# Side-chain replacements in a nanobody directed at a DUF4158 domain

The site examined here, on a DUF4158 domain-containing protein from Actinomycetota, posed a problem of mixed chemistry. Arginines and a lysine, all positively charged and well hydrated, lay close to a glutamate, to polar loops and to a helix face displaying tyrosine and alanine. A binder had to cover this surface while compensating for the water it displaced. The effects described below were derived from computed structures, evaluated at the interface, and none was measured.

The target sequence was: MIACWTLIEADWTLLGNKTGPRRLGFALSLKFFELEARFPRHAGEIPQAAVEYVASQVKADAGMLASYRFSGRTFEYHRAQIRRASGFRERPLCSTLAN

The starting nanobody sequence was: QVQLVESGGGLVQAGGSLRLSCAVSGRISNDYFMGWFRQAPGKEREFVATIAWSVDITLYADSVKGRFTISRDTAKNMVFLQMNSLKIEDTALYYCAVISEIGDSEEELLKEVKYWGQGTQVTVSS

Folding the sequences together gives this model.
Amino acid sequence: MIACWTLIEADWTLLGNKTGPRRLGFALSLKFFELEARFPRHAGEIPQAAVEYVASQVKADAGMLASYRFSGRTFEYHRAQIRRASGFRERPLCSTLAN
Amino acid sequence: QVQLVESGGGLVQAGGSLRLSCAVSGRISNDYFMGWFRQAPGKEREFVATIAWSVDITLYADSVKGRFTISRDTAKNMVFLQMNSLKIEDTALYYCAVISEIGDSEEELLKEVKYWGQGTQVTVSS
């Protein structure tokens, strides 16, 4: 369900001043991690409707995801940031039935 | 305005250790990173390590993982690089840097450097 991809206040704080592909890729990785308890290996694991919805929320072009690698130093840092944040706060359970 | 002053370089035998320090004059944004780069004679400046300023999240170049440790003391406005098991290949001028965003390539990362220090020389002999 698209509601599982809605950014909440804590998510906006984590996004900080990230821009462009990094902003979109980070937001998607964060919400994917909340749903799947793991990180995506590539953009294909993320439903296109979720990509478009998250892109609209962060005011990014959905096509920018093509410029975000799910590997390398950027992704290593993003995963570390998300894991650290998940250890500090409980996150609401979200149904996976609508994905 | 941010100024960076490195210290702790010198001559050391292979297998030895050095600790580099970087004194930061000025305020570093909580969203920024501190890092160490190095440049050997005749080579391009290359990434060594970074640490997120507000949180203790670190990244390392593959060539130094397990041997080097970056740390910071936000109260003293300082950054450190502990270098152990030094190799001749580690000989270089080491620079402290303030970085606004992590990049995947050396070119991308270098474009994000806001401030450089003057460098401190590390020379590893056999």
């Amino acid at each position: 369900m698209i509601a599982c991809w809605t950014l909440i206040e804590a998510d906006w704080t984590l996004l900080g001043n990230k821009t462009g592909p990094r902003r979109l890729g980070f937001a998607l990785s964060l919400k994917f991690f909340e749903l799947e308890a793991r990180f995506p290996r590539h953009a294909g694991e993320i439903p296109q409707a979720a990509v478009e919805y998250v892109a609209s929320q962060v005011k990014a072009d959905a096509g920018m995801l093509a410029s975000y690698r799910f590997s390398g130093r950027t992704f290593e840092y993003h995963r570390a940031q998300i894991r650290r944040a998940s250890g500090f706060r409980e996150r609401p359970l979200c149904s996976t039935l609508a994905n | 305005q941010v100024q960076l002053v490195e210290s702790g370089g010198g001559l050391v035998q292979a297998g030895g250790s050095l600790r580099l320090s970087c004194a930061v004059s000025g305020r570093i944004s909580n969203d920024y990173f501190m890092g160490w780069f190095r440049q050997a004679p005749g080579k391009e400046r290359e990434f060594v390590a970074t640490i997120a300023w507000s949180v203790d999240i670190t990244l390392y170049a593959d060539s130094v993982k397990g041997r080097f440790t970056i740390s910071r003391d936000t109260a003293k406005n300082m950054v450190f690089l502990q270098m152990n098991s030094l190799k001749i290949e580690d000989t270089a001028l080491y620079y402290c840097a303030v970085i606004s965003e992590i990049g995947d390539s050396e070119e991308e990362l270098l474009k994000e450097v806001k401030y450089w220090g003057q460098g401190t020389q590390v020379t590893v002999s056999s």

Residues were numbered sequentially along each chain, without an antibody numbering scheme. In the starting model, the binder's CDR2 loop lay along the target helix carrying Y77 and R84, while CDR3 met target R22, R73 and T74. Each mutant was built from, and compared with, the best design up to that point, termed the baseline.

## 1. A52P and G103S

The replacements A52P in CDR2 and G103S in CDR3 seemed, in the predictions, to help binding. Binder A52 had only grazed target Y77, whereas proline rested against it. S103 kept the backbone hydrogen bond that glycine had made to target R73, although binder I102 lost its backbone bond to target R22. Both replacements restrict backbone freedom and may have steadied the loops, but their contributions were not separated. This mutant became the baseline.

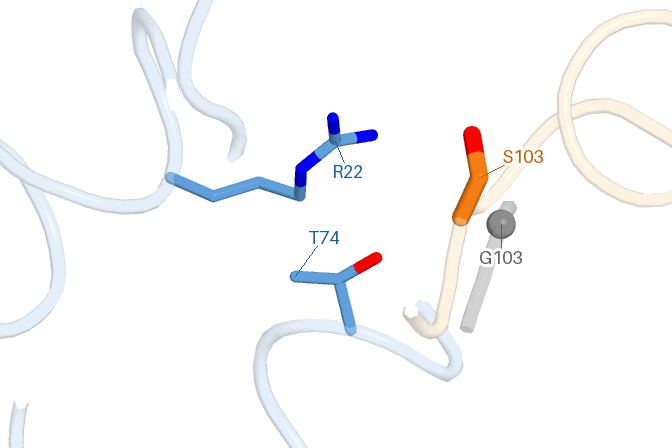
G103S is shown with target R22 and T74, with the old side chain in gray, the new one in orange and target residues in blue, as in all close-ups. Throughout, dashed lines are the polar contacts of just the one model drawn; the discussion ignores those that don't recur across predictions.

## 2. I57L and E112D

For I57L in CDR2 with E112D in CDR3, the computed verdict was strongly destabilizing for binding. Binder I57 had lain across target Y77, A80, Q81 and R84, but leucine reached only E76 and Y77. The shorter D112 lost the salt bridge to target R22. The pose also shifted: binder S54 and V55 gained contacts along the helix, while F47 and L59 lost theirs. Conserving hydrophobicity and charge was apparently insufficient when shape and reach changed.

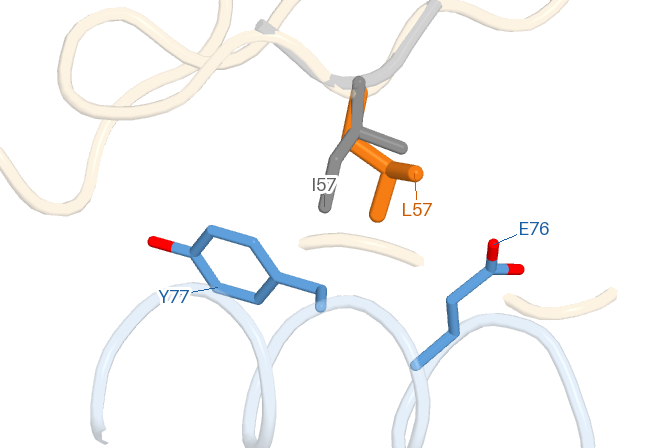
I57L is shown with target E76 and Y77, the old binder laid onto the new pose.

## 3. I57L and L109N

With I57L and the CDR3 replacement L109N in place, the nanobody was predicted to bind far less well. It could not be placed reliably on the target, so new contacts could not be assigned. Binder L109 had merely brushed target R73, whereas I57 had covered much of the helix face. The recurrence of I57L suggested that isoleucine's branching suited this surface, although leucine was never tested alone.

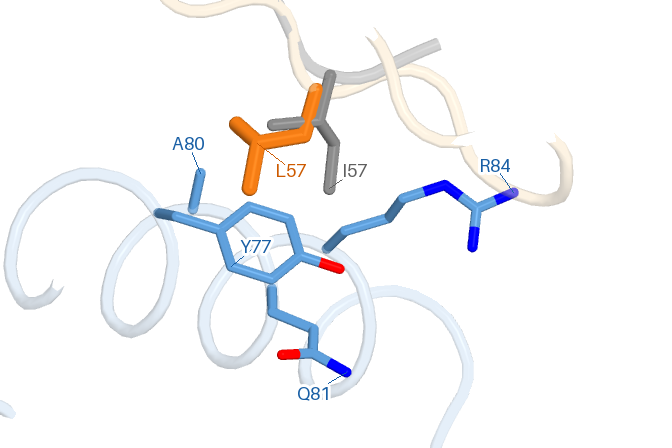
I57L is shown with target Y77, A80, Q81 and R84, the mutant laid onto the earlier design's pose.

## 4. P52D and D104E

P52D in CDR2, combined with D104E in CDR3, weakened predicted binding. Binder D52 stayed against target Y77 and added a hydrogen bond to it. The E104 side chain still bonded to the backbone of target R73 and T74 and to the T74 side chain, and it now lay against G72 and R73. However, the bonds from this binder residue's own backbone disappeared. The longer side chain may have displaced the loop, or partly burying a charge at position 52 may have been costly.

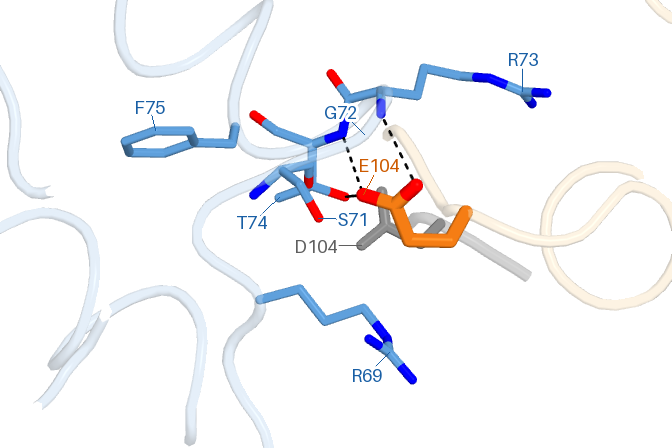
D104E is shown with target R69, S71, G72, R73, T74 and F75.

## 5. V55M and E106D

With V55M in CDR2 and E106D in CDR3, modelled binding improved relative to the baseline. Valine had touched target R84 alone, while the longer, flexible methionine also reached Q81, plausibly covering the aliphatic stems of both. Binder D106 preserved the salt bridge to target R73. Nearby, binder I102 regained its backbone bond to target R22, and S103 also bonded to that arginine. Either replacement could have produced the gain, and both were carried into the new baseline.

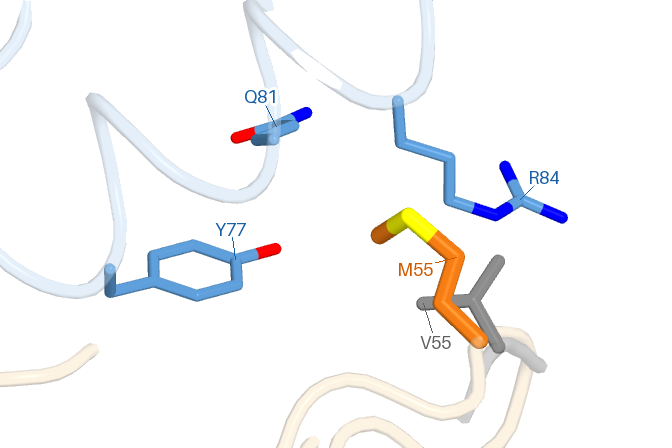
V55M is shown with target Y77, Q81 and R84.

## 6. S29P and S54D

S29P in CDR1 and S54D in CDR2 appeared to hurt binding in the model. Position 29 made no lasting contact with the target as either residue. Binder S54 had skimmed target R84, but aspartate lost that contact and formed no salt bridge. The bond from binder S103 to target R22 also vanished, which suggested an indirect effect on loop placement.

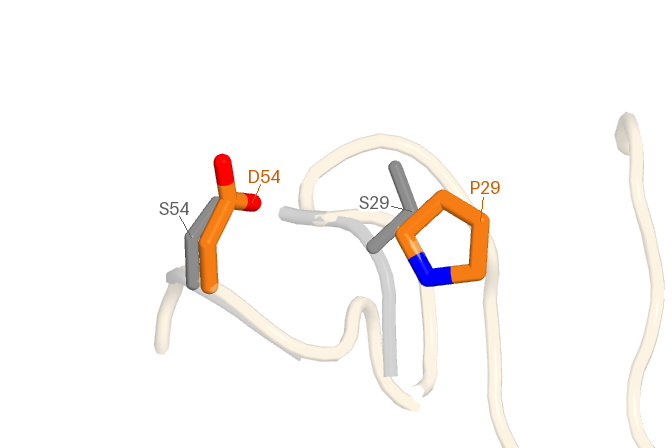
S54D and S29P are shown, with no target residue close enough to be drawn.

## 7. S54D and K111R

Pairing S54D with K111R in CDR3 was judged destabilizing for predicted binding. Binder D54 again failed to engage target R84, and neither lysine nor arginine at position 111 held any contact with the target. The contacts therefore offered little explanation.

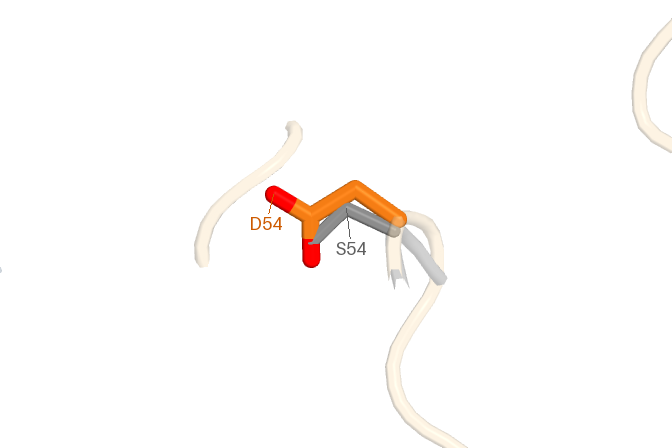
S54D is shown, with no target residue close enough to be drawn.

## 8. N30S and I57V

Carrying N30S in CDR1 and I57V in CDR2, the nanobody was expected to bind less well. Position 30 remained outside the interface. Binder V57 kept isoleucine's branching and its contacts with target Y77, A80 and R84, but, being a carbon smaller, no longer reached Q81. Binder S103 also lost its bond to target R22. The result was consistent with position 57 needing both the shape and the bulk of isoleucine.

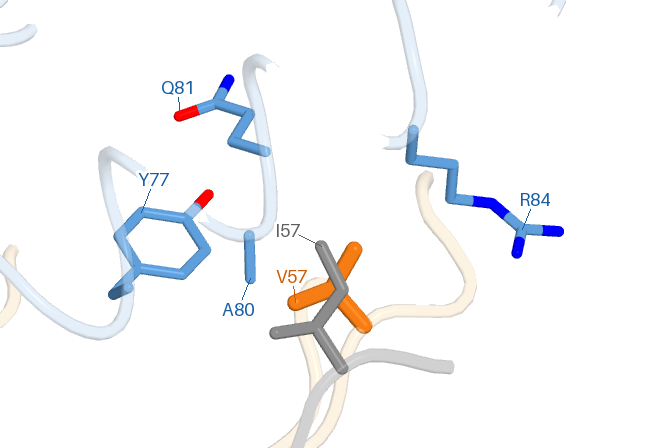
I57V is shown with target Y77, A80, Q81 and R84.

## 9. N30S and S54D

N30S together with S54D lowered the computed binding strength. Neither new residue engaged the target, and only the slight contact of binder S54 with target R84 was lost, which hardly explained the result. Both replacements had appeared in earlier unfavorable mutants, so neither could be singled out.

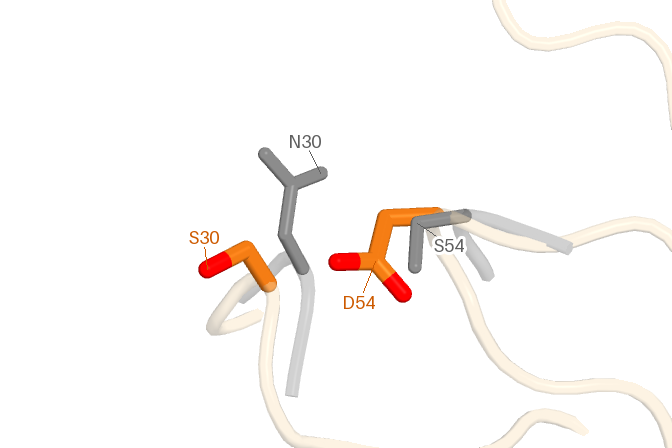
S54D and N30S are shown, with no target residue close enough to be drawn.

## 10. Y32R and S54D

When Y32R in CDR1 accompanied S54D, predicted binding fell far below the baseline. Binder Y32 had lightly touched target N17, but arginine did not, and D54 again made no contact. In CDR3, binder S100 lost its backbone bond to target N17, and E101 lost its bonds to T19. The tyrosine may have supported CDR3 against this target loop, and an added positive charge may have been repelled by the basic site.

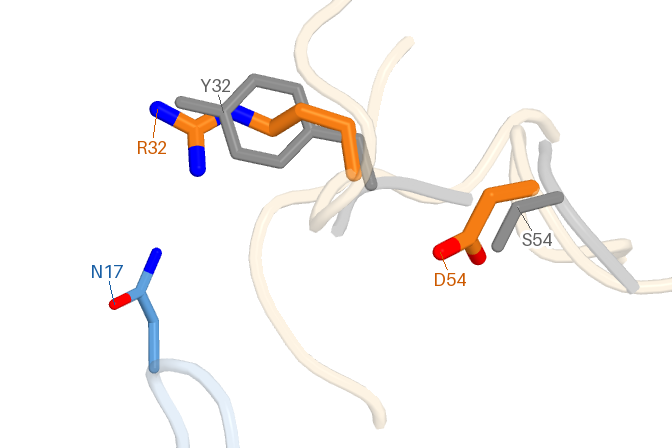
Y32R and S54D are shown with target N17.

## 11. M55I and E101D

M55I in CDR2 and E101D in CDR3 seemed detrimental to modelled binding. Isoleucine, like the original valine, touched target R84 but missed Q81. Binder D101 retained the salt bridge to target R22, yet lost glutamate's contact with K18 and its hydrogen bonds to the backbone and side chain of T19. The bonds from binder S100 to target N17, and from I102 and S103 to R22, were also lost. Both positions appeared to need reach.

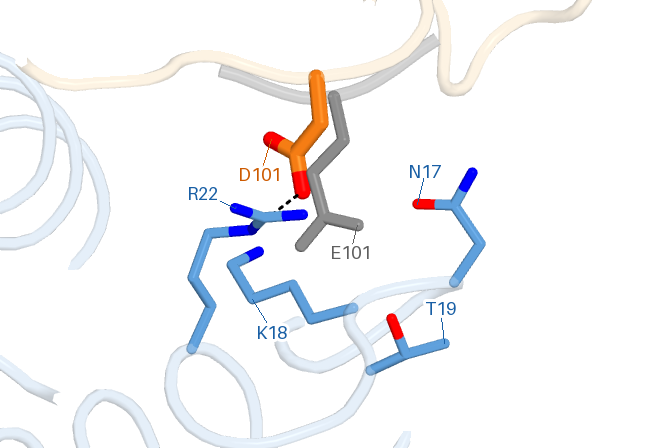
E101D is shown with target N17, K18, T19 and R22.

## 12. I102L and D104R

The CDR3 pair I102L and D104R was computed to be severely destabilizing for binding, and no dependable binding arrangement emerged. In the baseline, binder I102 had bonded to target R22 through its backbone and leaned on R73. Binder D104 had accepted hydrogen bonds from the backbone of target R73 and T74, at the start of a helix, where exposed amides favor a carboxylate. Arginine could not fill that role and brought like charge toward R73, making it the likelier cause.

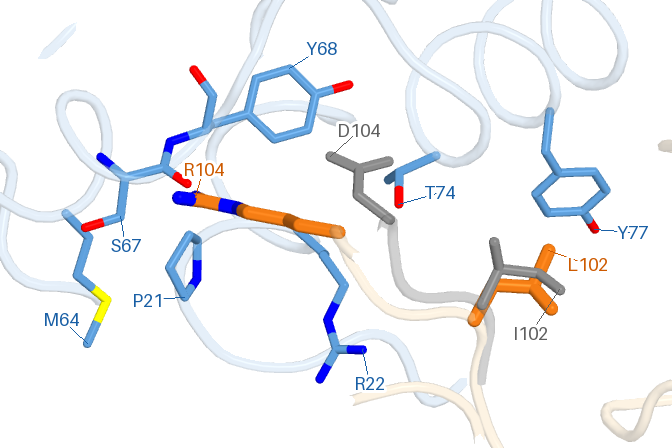
D104R and I102L are shown with target P21, R22, M64, S67, Y68, T74 and Y77, the mutant laid onto the earlier design's pose.

## 13. S100D and I102Q

With S100D and I102Q in CDR3, the nanobody was modelled as binding much more weakly. Binder D100 lost the backbone bond to target N17 and only brushed that residue. Q102 kept the isoleucine's contacts, added a backbone bond to target T74 and touched Y77. The contacts alone did not account for so large a decline, although the cost of dehydrating the new polar groups may have contributed.

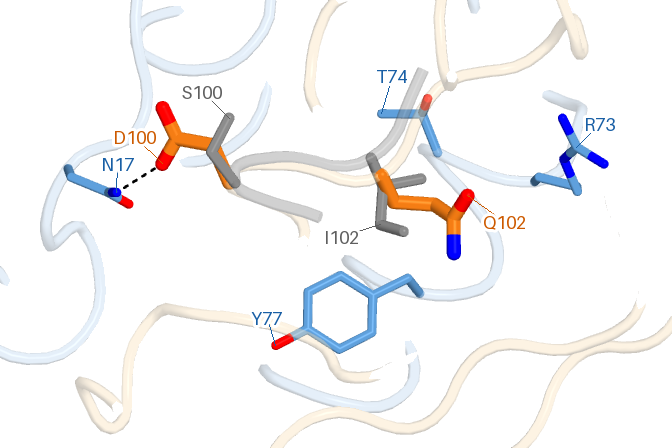
I102Q and S100D are shown with target N17, R73, T74 and Y77.

## 14. D31L and I102L

D31L in CDR1, together with I102L, weakened binding in the prediction. Binder L31 touched target N17 as aspartate had. L102 lay against target Y77 instead of R73 and lost the backbone bond to R22. Binder E101 and S103 also lost their hydrogen bonds to target T19 and R22, respectively, suggesting that leucine had reseated the loop. A pose nevertheless survived, which supported the suspicion that D104R had caused the greater disruption in mutant 12.

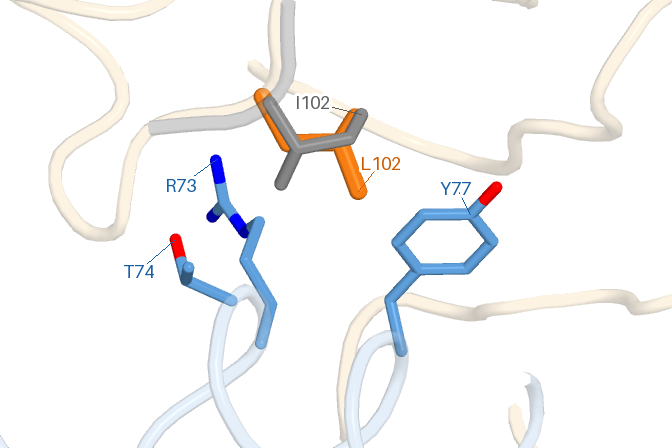
I102L is shown with target R73, T74 and Y77.

## 15. S105F and L109Y

For S105F and L109Y in CDR3, predicted binding was greatly weakened relative to the baseline. Both original residues had only grazed target R73. Binder Y109 now lay against it, while F105 made glancing contact with R69 and R73. Binder I102 gained contact with target T74 and Y77, but I102 and S103 lost their bonds to R22, and M55 left R84. Aromatic rings can stack with arginine, but here their bulk may have shifted the binder away from better interactions.

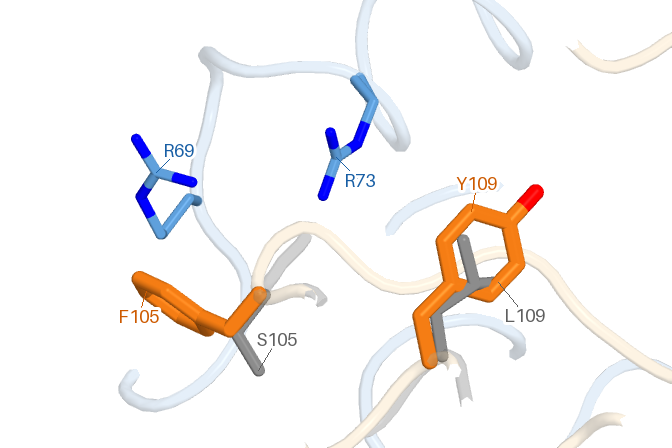
S105F and L109Y are shown with target R69 and R73.

## 16. T58K and K114L

T58K in CDR2 and K114L in CDR3 seemed to matter little for predicted binding. Neither position engaged the target before or after replacement, and the net charge was unchanged, which plausibly explained the tolerance. The baseline was retained.

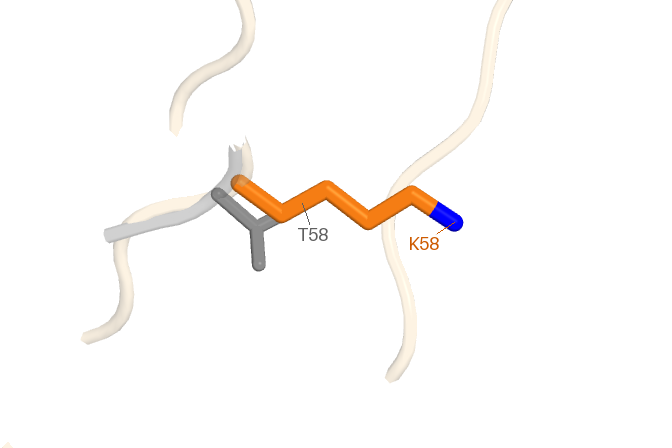
T58K is shown, with no target residue close enough to be drawn.

## 17. S103T and D104L

For S103T with D104L in CDR3, the computed verdict was strongly destabilizing, and the nanobody could not be positioned with confidence. Binder S103 had linked target R22 and R73, and threonine preserved its hydroxyl while adding bulk. Leucine, however, could accept none of the side-chain hydrogen bonds that D104 had made at target R73 and T74. As in mutant 12, loss of this carboxylate was the probable, though unisolated, cause.

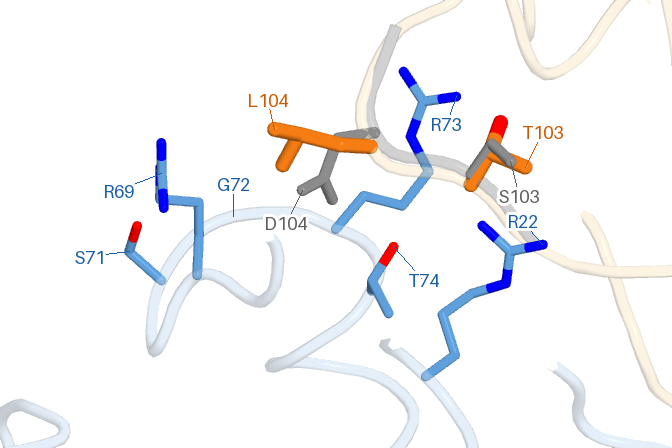
D104L and S103T are shown with target R22, R69, S71, G72, R73 and T74.

## 18. F33G and I102A

With F33G in CDR1 and I102A in CDR3, the nanobody was expected to bind far more weakly. Glycine removed the aromatic contact with target Y77. Binder A102 kept the backbone bond to target R22 but touched T74 and Y77 instead of R73. New contacts from binder D31, M55 and L59 to target G16, L14 and R73, respectively, did not compensate. Removing these large hydrophobic side chains probably left the center of the interface poorly filled.

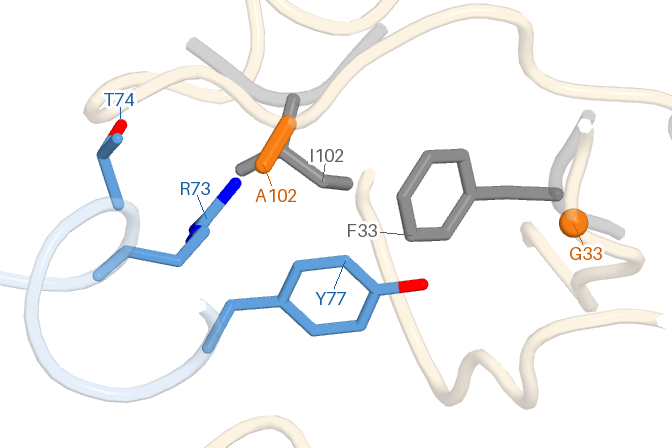
I102A and F33G are shown with target R73, T74 and Y77.

## What the predictions favored at this site

The best design was mutant 5, carrying A52P, V55M, G103S and E106D. It was predicted to bind far better than the starting nanobody, although its modelled interface was only moderately confident.

Its sequence was: QVQLVESGGGLVQAGGSLRLSCAVSGRISNDYFMGWFRQAPGKEREFVATIPWSMDITLYADSVKGRFTISRDTAKNMVFLQMNSLKIEDTALYYCAVISEISDSDEELLKEVKYWGQGTQVTVSS

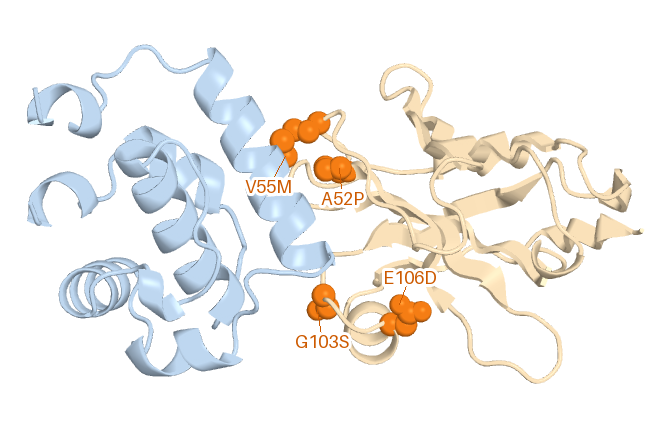
The whole final complex is shown with the target in pale blue, the binder in pale orange and side chains that differ from the start as orange spheres.

Because replacements came in pairs, preferences at individual positions remained inferences. Along the target helix, the predictions favored hydrophobic coverage: binder F33, P52, I57 and L59 around Y77, with I57 extending to A80, Q81 and R84, and a long, flexible M55 over Q81 and R84. From the framework, binder F47 rested on target R73 and K65 paired with E76.

Around the basic patch, the predictions favored precisely placed acids and hydrogen bonds from CDR3. A short carboxylate at binder position 104 capped the target helix at R73 and T74, and D106 paired with R73. Full-length glutamates were preferred at 101, reaching target T19 and R22, and at 112, reaching R22. Serines at 100 and 103 and isoleucine at 102 completed the contacts with target N17, R22 and R73.

The predictions disfavored replacing binder I57, I102 or D104, even with close relatives, removing the rings of Y32 or F33, and adding aromatic bulk at 105 and 109. Extra acids at 52, 54 and 100 appeared only in weaker mutants, so the models favored negative charge where its geometry matched a specific partner on the target.